Side-chain swaps in a nanobody against a PIN domain-containing protein

The target is a PIN domain-containing protein from the TACK group of archaea, and the binder is a nanobody (VHH).

Target sequence: MSLILIDTNVFLELLLGRKRAEECERLLDLVSKGEIEAVVTHFSVHALEAILKDSEALILLLRNIQYSSGLYVYSTDLTEEEAIAIVSQKMGRDFDDSLQYYVAKKLGAECIVSFDKHFDGLDIPRVEPKHILERTRKR

Starting design: EVQLVESGGGLVQPGRSLTLSCAASGFTISGYVMGWYRQAPGKQRELVAAIFGGLTKYADSVKGRFTISRDNAKNSIYLQMNSLRPEDTALYYCAASALFSPDKYWGQGTQVTVSS

Backbone model:
């Protein structure tokens, strides 16, 4: 299994108990055990911090990210973010989506795992957690 | 030894209220996702409510009637059940899990029966 990028909304689906929380939990369980290698951007981590607004929940989340043997956090620097902003403007795509795409390309991720269809049509496929789970189960 | 001990179940008339308690020992509940599940005869066990930090989640069938809460000092969670209906009749279980894990520690369950 090659590297995947996990978008913010996969974590949110689990944390907020939304309809697709079960498939997100199963994917993150495999990542936590090192059976799947994944990257999450520090940008996504900061977005989760802003959305949760609960320090105990945040502490739990950060610990689980740190202790997940297959989960890597990538932080963009200001030079990268300037370049992302330029591409975002030129392509007419939202900065947040452009940052996730940049990191996926830079690190050679095979796909972006996200429920956000704004990632459709890029040269990296968008898939949902259930599609990753289906591939893993077949092996 | 990790233990979850439920209490507070019983027989109650429709429309009344009941409070369930779950006392945890052998671990600190603030480090876990805590939840209440229920299982009626012949049915699958279903999530009723979960609490993670200060965040809560409820099954659609209980929203507005049930409230999960946590008391870290007593290492306990609670389920306040208001406006009880016969379809709430079930064995209620306390559960604990890590955030990214489907593996749960289970209590023994406490019976709630809502009948005229």

All structures and binding outcomes here are computed rather than measured. Residues are numbered sequentially along each chain, not by an antibody scheme.

In the starting design, L99 and F100 of the binder's CDR3 loop rest on a largely hydrophobic patch of the target's helices. CDR2 lies against target L15, G17, D54, A57 and L60, while framework R70 and N72 reach target E56. Each candidate is made from the best design so far, called the baseline, and compared with it. Swaps always name binder residues.

1. L99H replaces a CDR3 leucine that touches target L15, L61 and N64. The L99H variant is predicted to bind the target far worse. No reliable pose emerges, perhaps because a polar ring is a poor partner for the target's leucines.

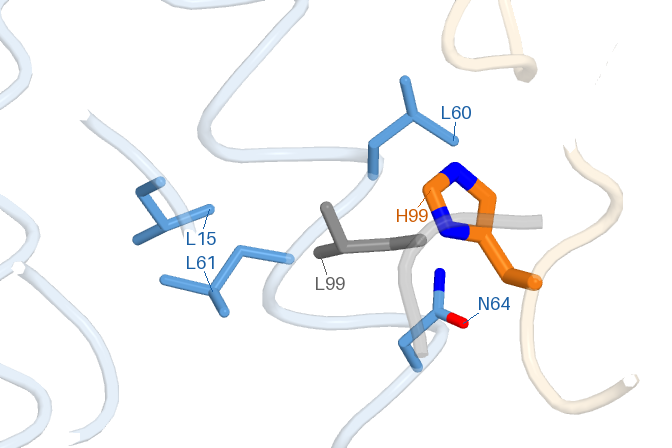
L99H is laid onto the baseline pose, with the old side chain gray, the new one orange and target L15, L60, L61 and N64 blue. Each close-up shows one of several predicted models, with close polar atoms joined by dashes; only those that persist from model to model count as bonds in the text.

2. L99I gives the same leucine, beside target L15, L61 and N64, the shape of its isomer. In the L99I variant, predicted recognition of the target is far poorer than in the baseline. Again the binder cannot be placed with confidence. Isoleucine is also hydrophobic but branches nearer the backbone, so shape probably matters here.

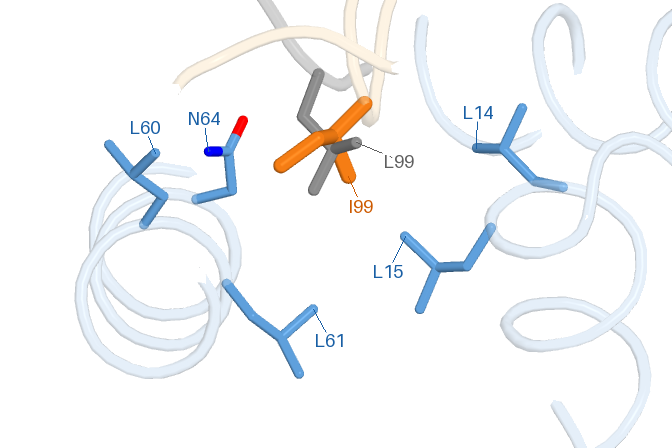
L99I is shown with target L14, L15, L60, L61 and N64.

3. G53A adds a methyl group to a CDR2 glycine that grazes target D54, E56 and A57. The sequence containing G53A is expected to bind far more loosely. It has no dependable pose. The loop may need the close approach or backbone angles that glycine allows.

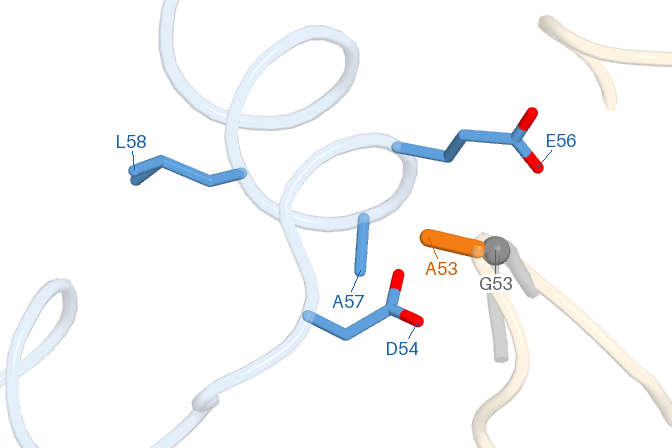
G53A is overlaid on the baseline pose beside target D54, E56, A57 and L58.

4. S30R changes a CDR1 serine that has no lasting contact with the target. The S30R variant is computed to bind far worse. Its placement is uncertain, and the serine's contacts offer no explanation for the loss.

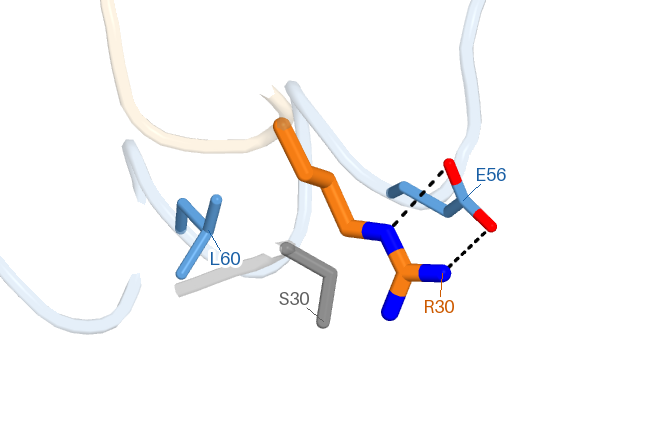
S30R appears with target E56 and L60.

5. G54D alters a CDR2 glycine whose backbone hydrogen-bonds to target D54. In the G54D variant, modelled recognition is far poorer than in the baseline. No convincing complex results. Repulsion between the new aspartate and the target's own is a plausible contributor.

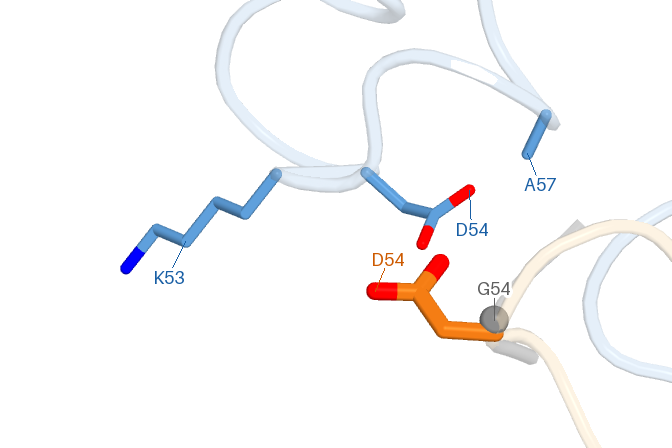
G54D is laid onto the baseline pose near target K53, D54 and A57.

6. G31D replaces a CDR1 glycine that only brushes target L60. The sequence containing G31D is predicted to bind more tightly and becomes the baseline. The aspartate forms a salt bridge with target R63, which suggests that a nearly idle position now supplies a complementary charge.

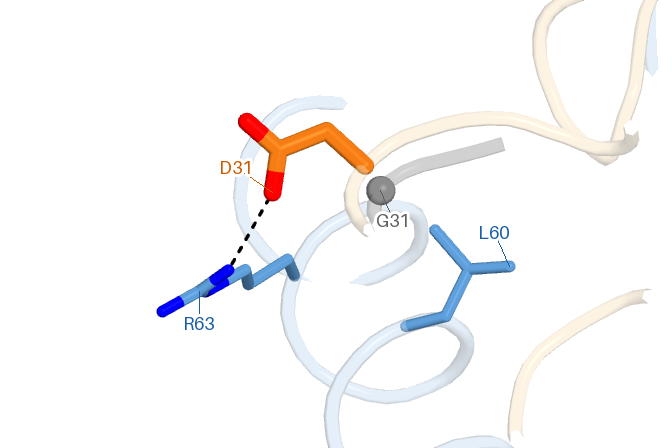
G31D is shown with target L60 and R63.

7. S101K changes a CDR3 serine in faint contact with target E25 and D29. The S101K variant is expected to bind worse. The lysine makes a salt bridge with target D29 and a hydrogen bond to target S32, and binder D103 no longer sits close to the like charge of target D29. These changes look favorable and do not explain the result.

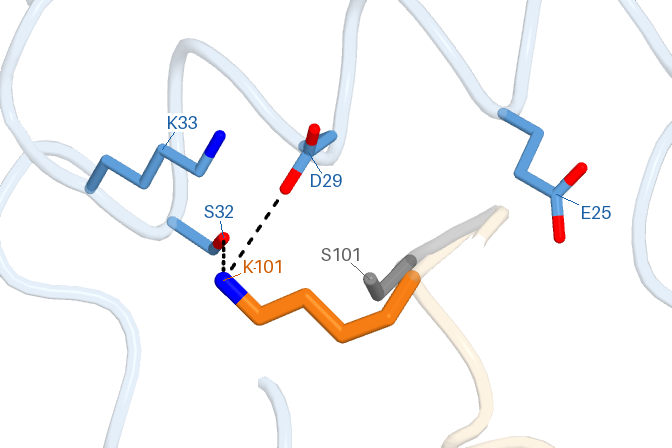
S101K appears among target E25, D29, S32 and K33.

8. P102T replaces a CDR3 proline lying against target E25 and D29. In the P102T variant, predicted recognition is improved over the baseline, and the swap is kept. Threonine additionally touches target R26 and hydrogen-bonds to target D29 through both backbone and side chain. The backbones of binder L99 and F100 gain bonds to target N64 and S32 respectively, while F100 loses one to target D29. Proline lacks a backbone NH, so supplying one probably helps.

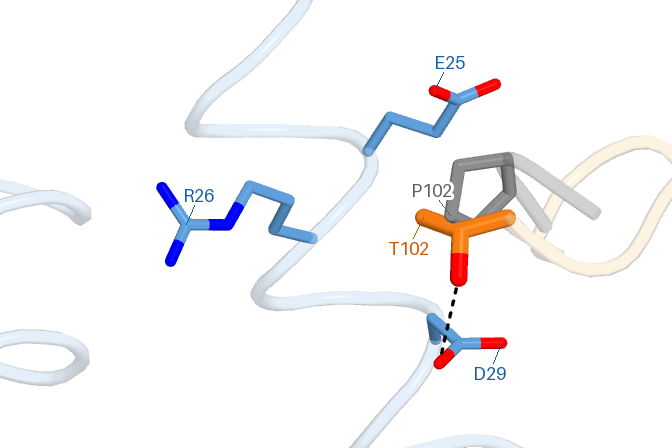
P102T is shown with target E25, R26 and D29.

9. T102S removes a methyl group from that threonine, which touches target E25 and R26 and bonds to target D29. The sequence containing T102S is computed to bind about as tightly, so threonine stays. Serine keeps the hydrogen bonds but loses the contact with target R26, which therefore seems dispensable.

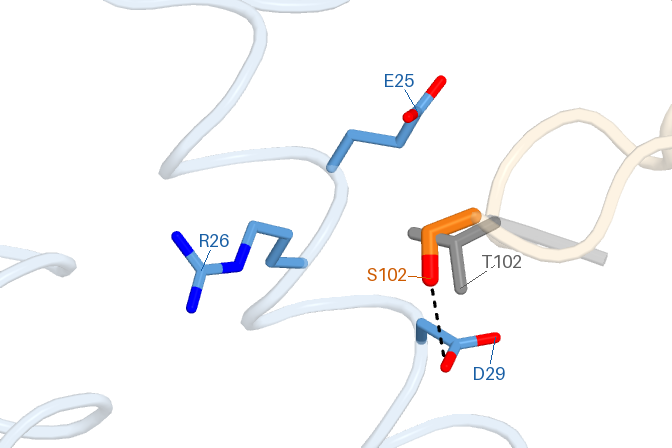
T102S appears beside target E25, R26 and D29.

10. F100Y adds a hydroxyl to the CDR3 phenylalanine nestled among target F11, L14, L28, L61, N64 and I65. The F100Y variant is predicted to bind far worse. Tyrosine touches target L14, L28, S32 and N64, but loses target F11, L61 and I65 and the backbone bond to S32. The pocket probably cannot accommodate a buried polar group at the ring's tip.

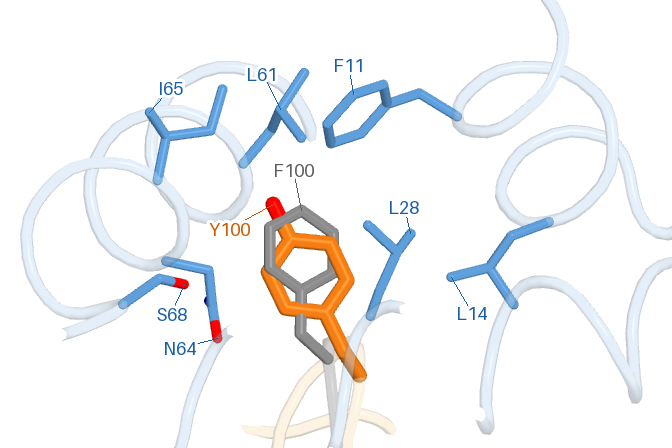
F100Y is shown among target F11, L14, L28, L61, N64, I65 and S68.

11. K57N replaces a CDR2 lysine resting on target G17. In the K57N variant, modelled recognition is improved, making this the new baseline. Asparagine contacts target L16 and hydrogen-bonds to its backbone. Binder V33, F52 and L55 gain contacts with target L15, L52 and L16 respectively, although the links to target R63 and D54 are lost. A shorter, neutral side chain may let the binder settle against these leucines.

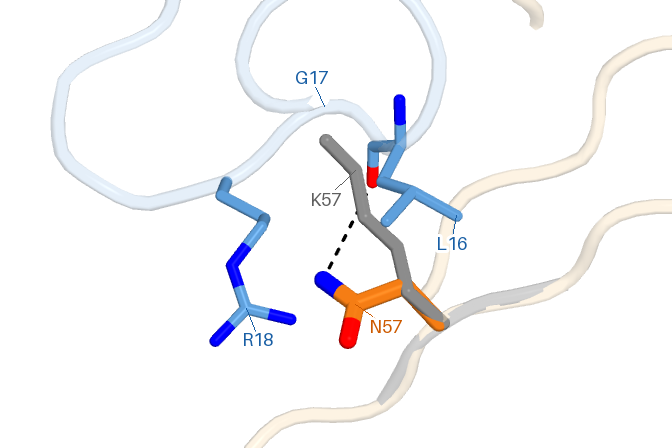
K57N is shown near target L16, G17 and R18, with the old binder laid onto the new pose.

12. F52Y adds a hydroxyl to a CDR2 ring that touches target L15, L52, A57 and L60. The sequence containing F52Y is expected to bind with roughly unchanged tightness and is not carried forward. Tyrosine gives up target L60 but hydrogen-bonds to the backbone of target A57. Binder D31 picks up target L60, and binder L99 loses target L15. The gains and losses may cancel.

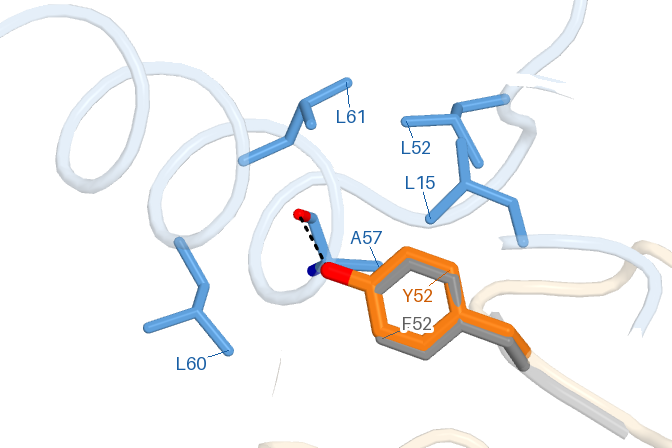
F52Y appears with target L15, L52, A57, L60 and L61.

13. N57E changes the CDR2 asparagine bonded to the backbone of target L16. The N57E variant is computed to bind worse. Glutamate still touches that leucine and forms a salt bridge with target R18, but it cannot donate the hydrogen bond. Since lysine also ranks below asparagine, the site seems to prefer a compact amide to a longer side chain of either charge.

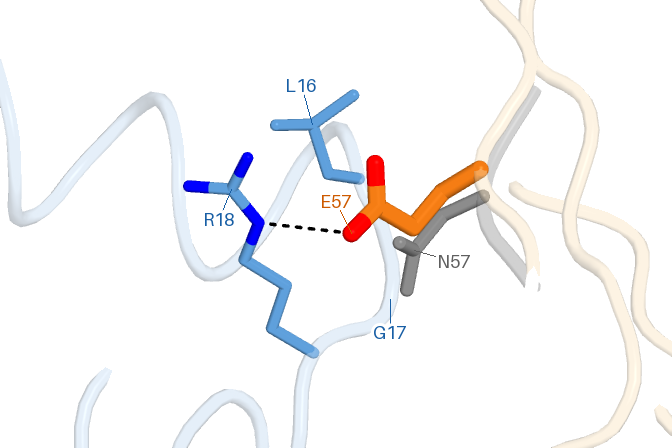
N57E is shown with target L16, G17 and R18.

14. F52I puts an aliphatic side chain in place of the CDR2 ring against target L15, L52, A57 and L60. In the F52I variant, predicted recognition is improved over the baseline, and the swap is adopted. Isoleucine touches only target L15, and binder V33 and L55 lose some hydrophobic contacts. However, binder D31 regains its salt bridge with target R63, and binder G54 and L55 rejoin target D54. The smaller residue may make room for these links.

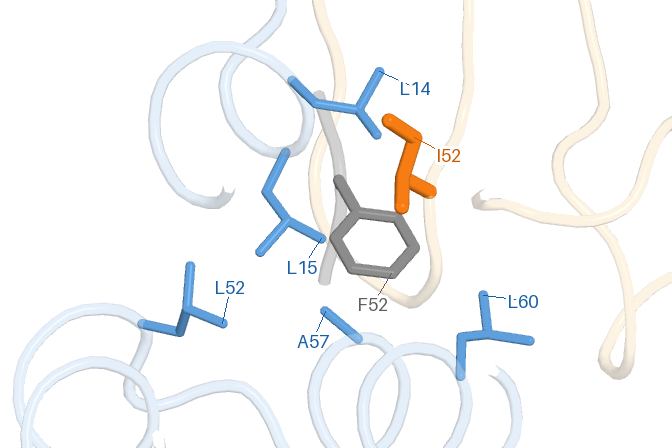
F52I appears among target L14, L15, L52, A57 and L60.

15. T102V substitutes a methyl for the hydroxyl of the CDR3 threonine beside target E25, R26 and D29. The sequence containing T102V is predicted to bind about as tightly, leaving the baseline unchanged. Valine keeps the packing and the backbone bond to target D29, losing only the side-chain bond. Threonine, serine and valine all share that backbone bond, which is probably their advantage over proline.

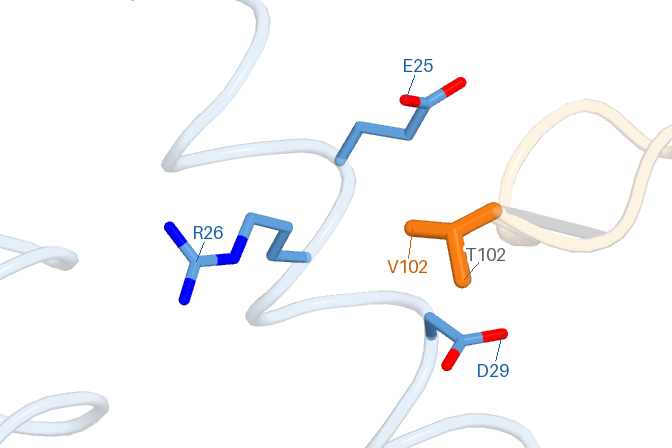
T102V is shown with target E25, R26 and D29.

16. D31G returns the CDR1 aspartate paired with target R63 to glycine. The D31G variant is expected to bind far worse. It yields no trustworthy pose. The loss exceeds the gain in candidate 6, suggesting that the design has come to depend more on this aspartate as other positions have changed.

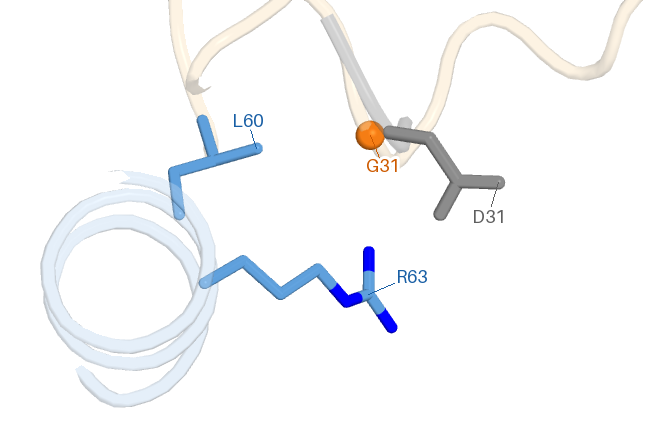
D31G is overlaid on the baseline pose beside target L60 and R63.

17. G54I places a branched side chain on the CDR2 glycine whose backbone bonds to target D54. In the G54I variant, computed recognition is poorer than in the baseline. The bond survives, and isoleucine takes over binder L55's contact with target D54, while binder I52 and L99 gain target A57 and L60 respectively. The contacts alone do not explain the loss. As aspartate also fares badly here, the loop may need glycine's flexibility.

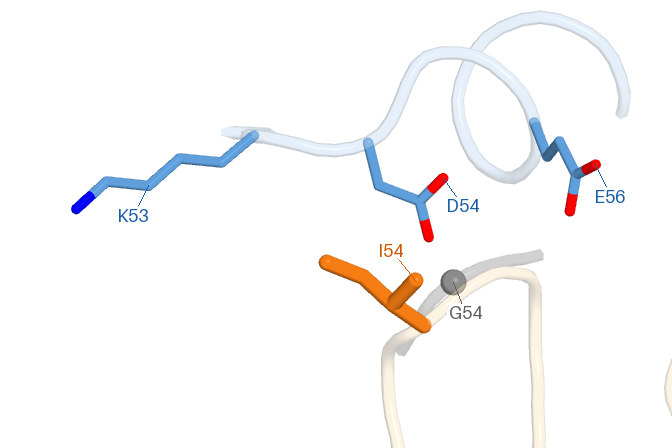
G54I appears with target K53, D54 and E56.

The best design overall is candidate 14, which carries G31D+F52I+K57N+P102T. It has a confidently modelled interface and is predicted to bind far better than the start.

Final design: EVQLVESGGGLVQPGRSLTLSCAASGFTISDYVMGWYRQAPGKQRELVAAIIGGLTNYADSVKGRFTISRDNAKNSIYLQMNSLRPEDTALYYCAASALFSTDKYWGQGTQVTVSS

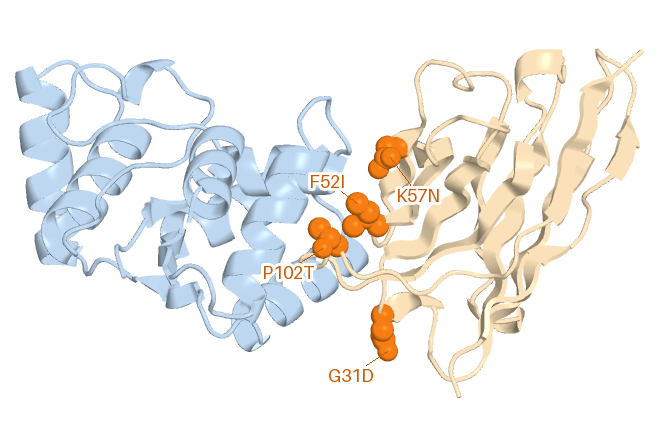
The final complex shows the target in pale blue and the binder in pale orange, with side chains that differ from the start as orange spheres.

Against this target, the predictions favor a closely fitted hydrophobic center in CDR3: leucine at binder position 99 against target L14, L15 and L61, and phenylalanine at 100 reaching target F11, L28 and I65. Around it, they favor aspartate at 31 opposite target R63, isoleucine over an aromatic ring at 52, and asparagine at 57 near target G17, although its bond to target L16 is absent from the final model. Binder position 102 appears to need a backbone NH for target D29, with threonine, serine and valine serving about equally.

The predictions also favor keeping glycine at binder positions 53 and 54. They disfavor even conservative swaps at 99 and 100, arginine at 30, lysine at 101 and long charged residues at 57. An added salt bridge is not sufficient reason for a swap, since those from positions 57 and 101 both accompany weaker predicted binding.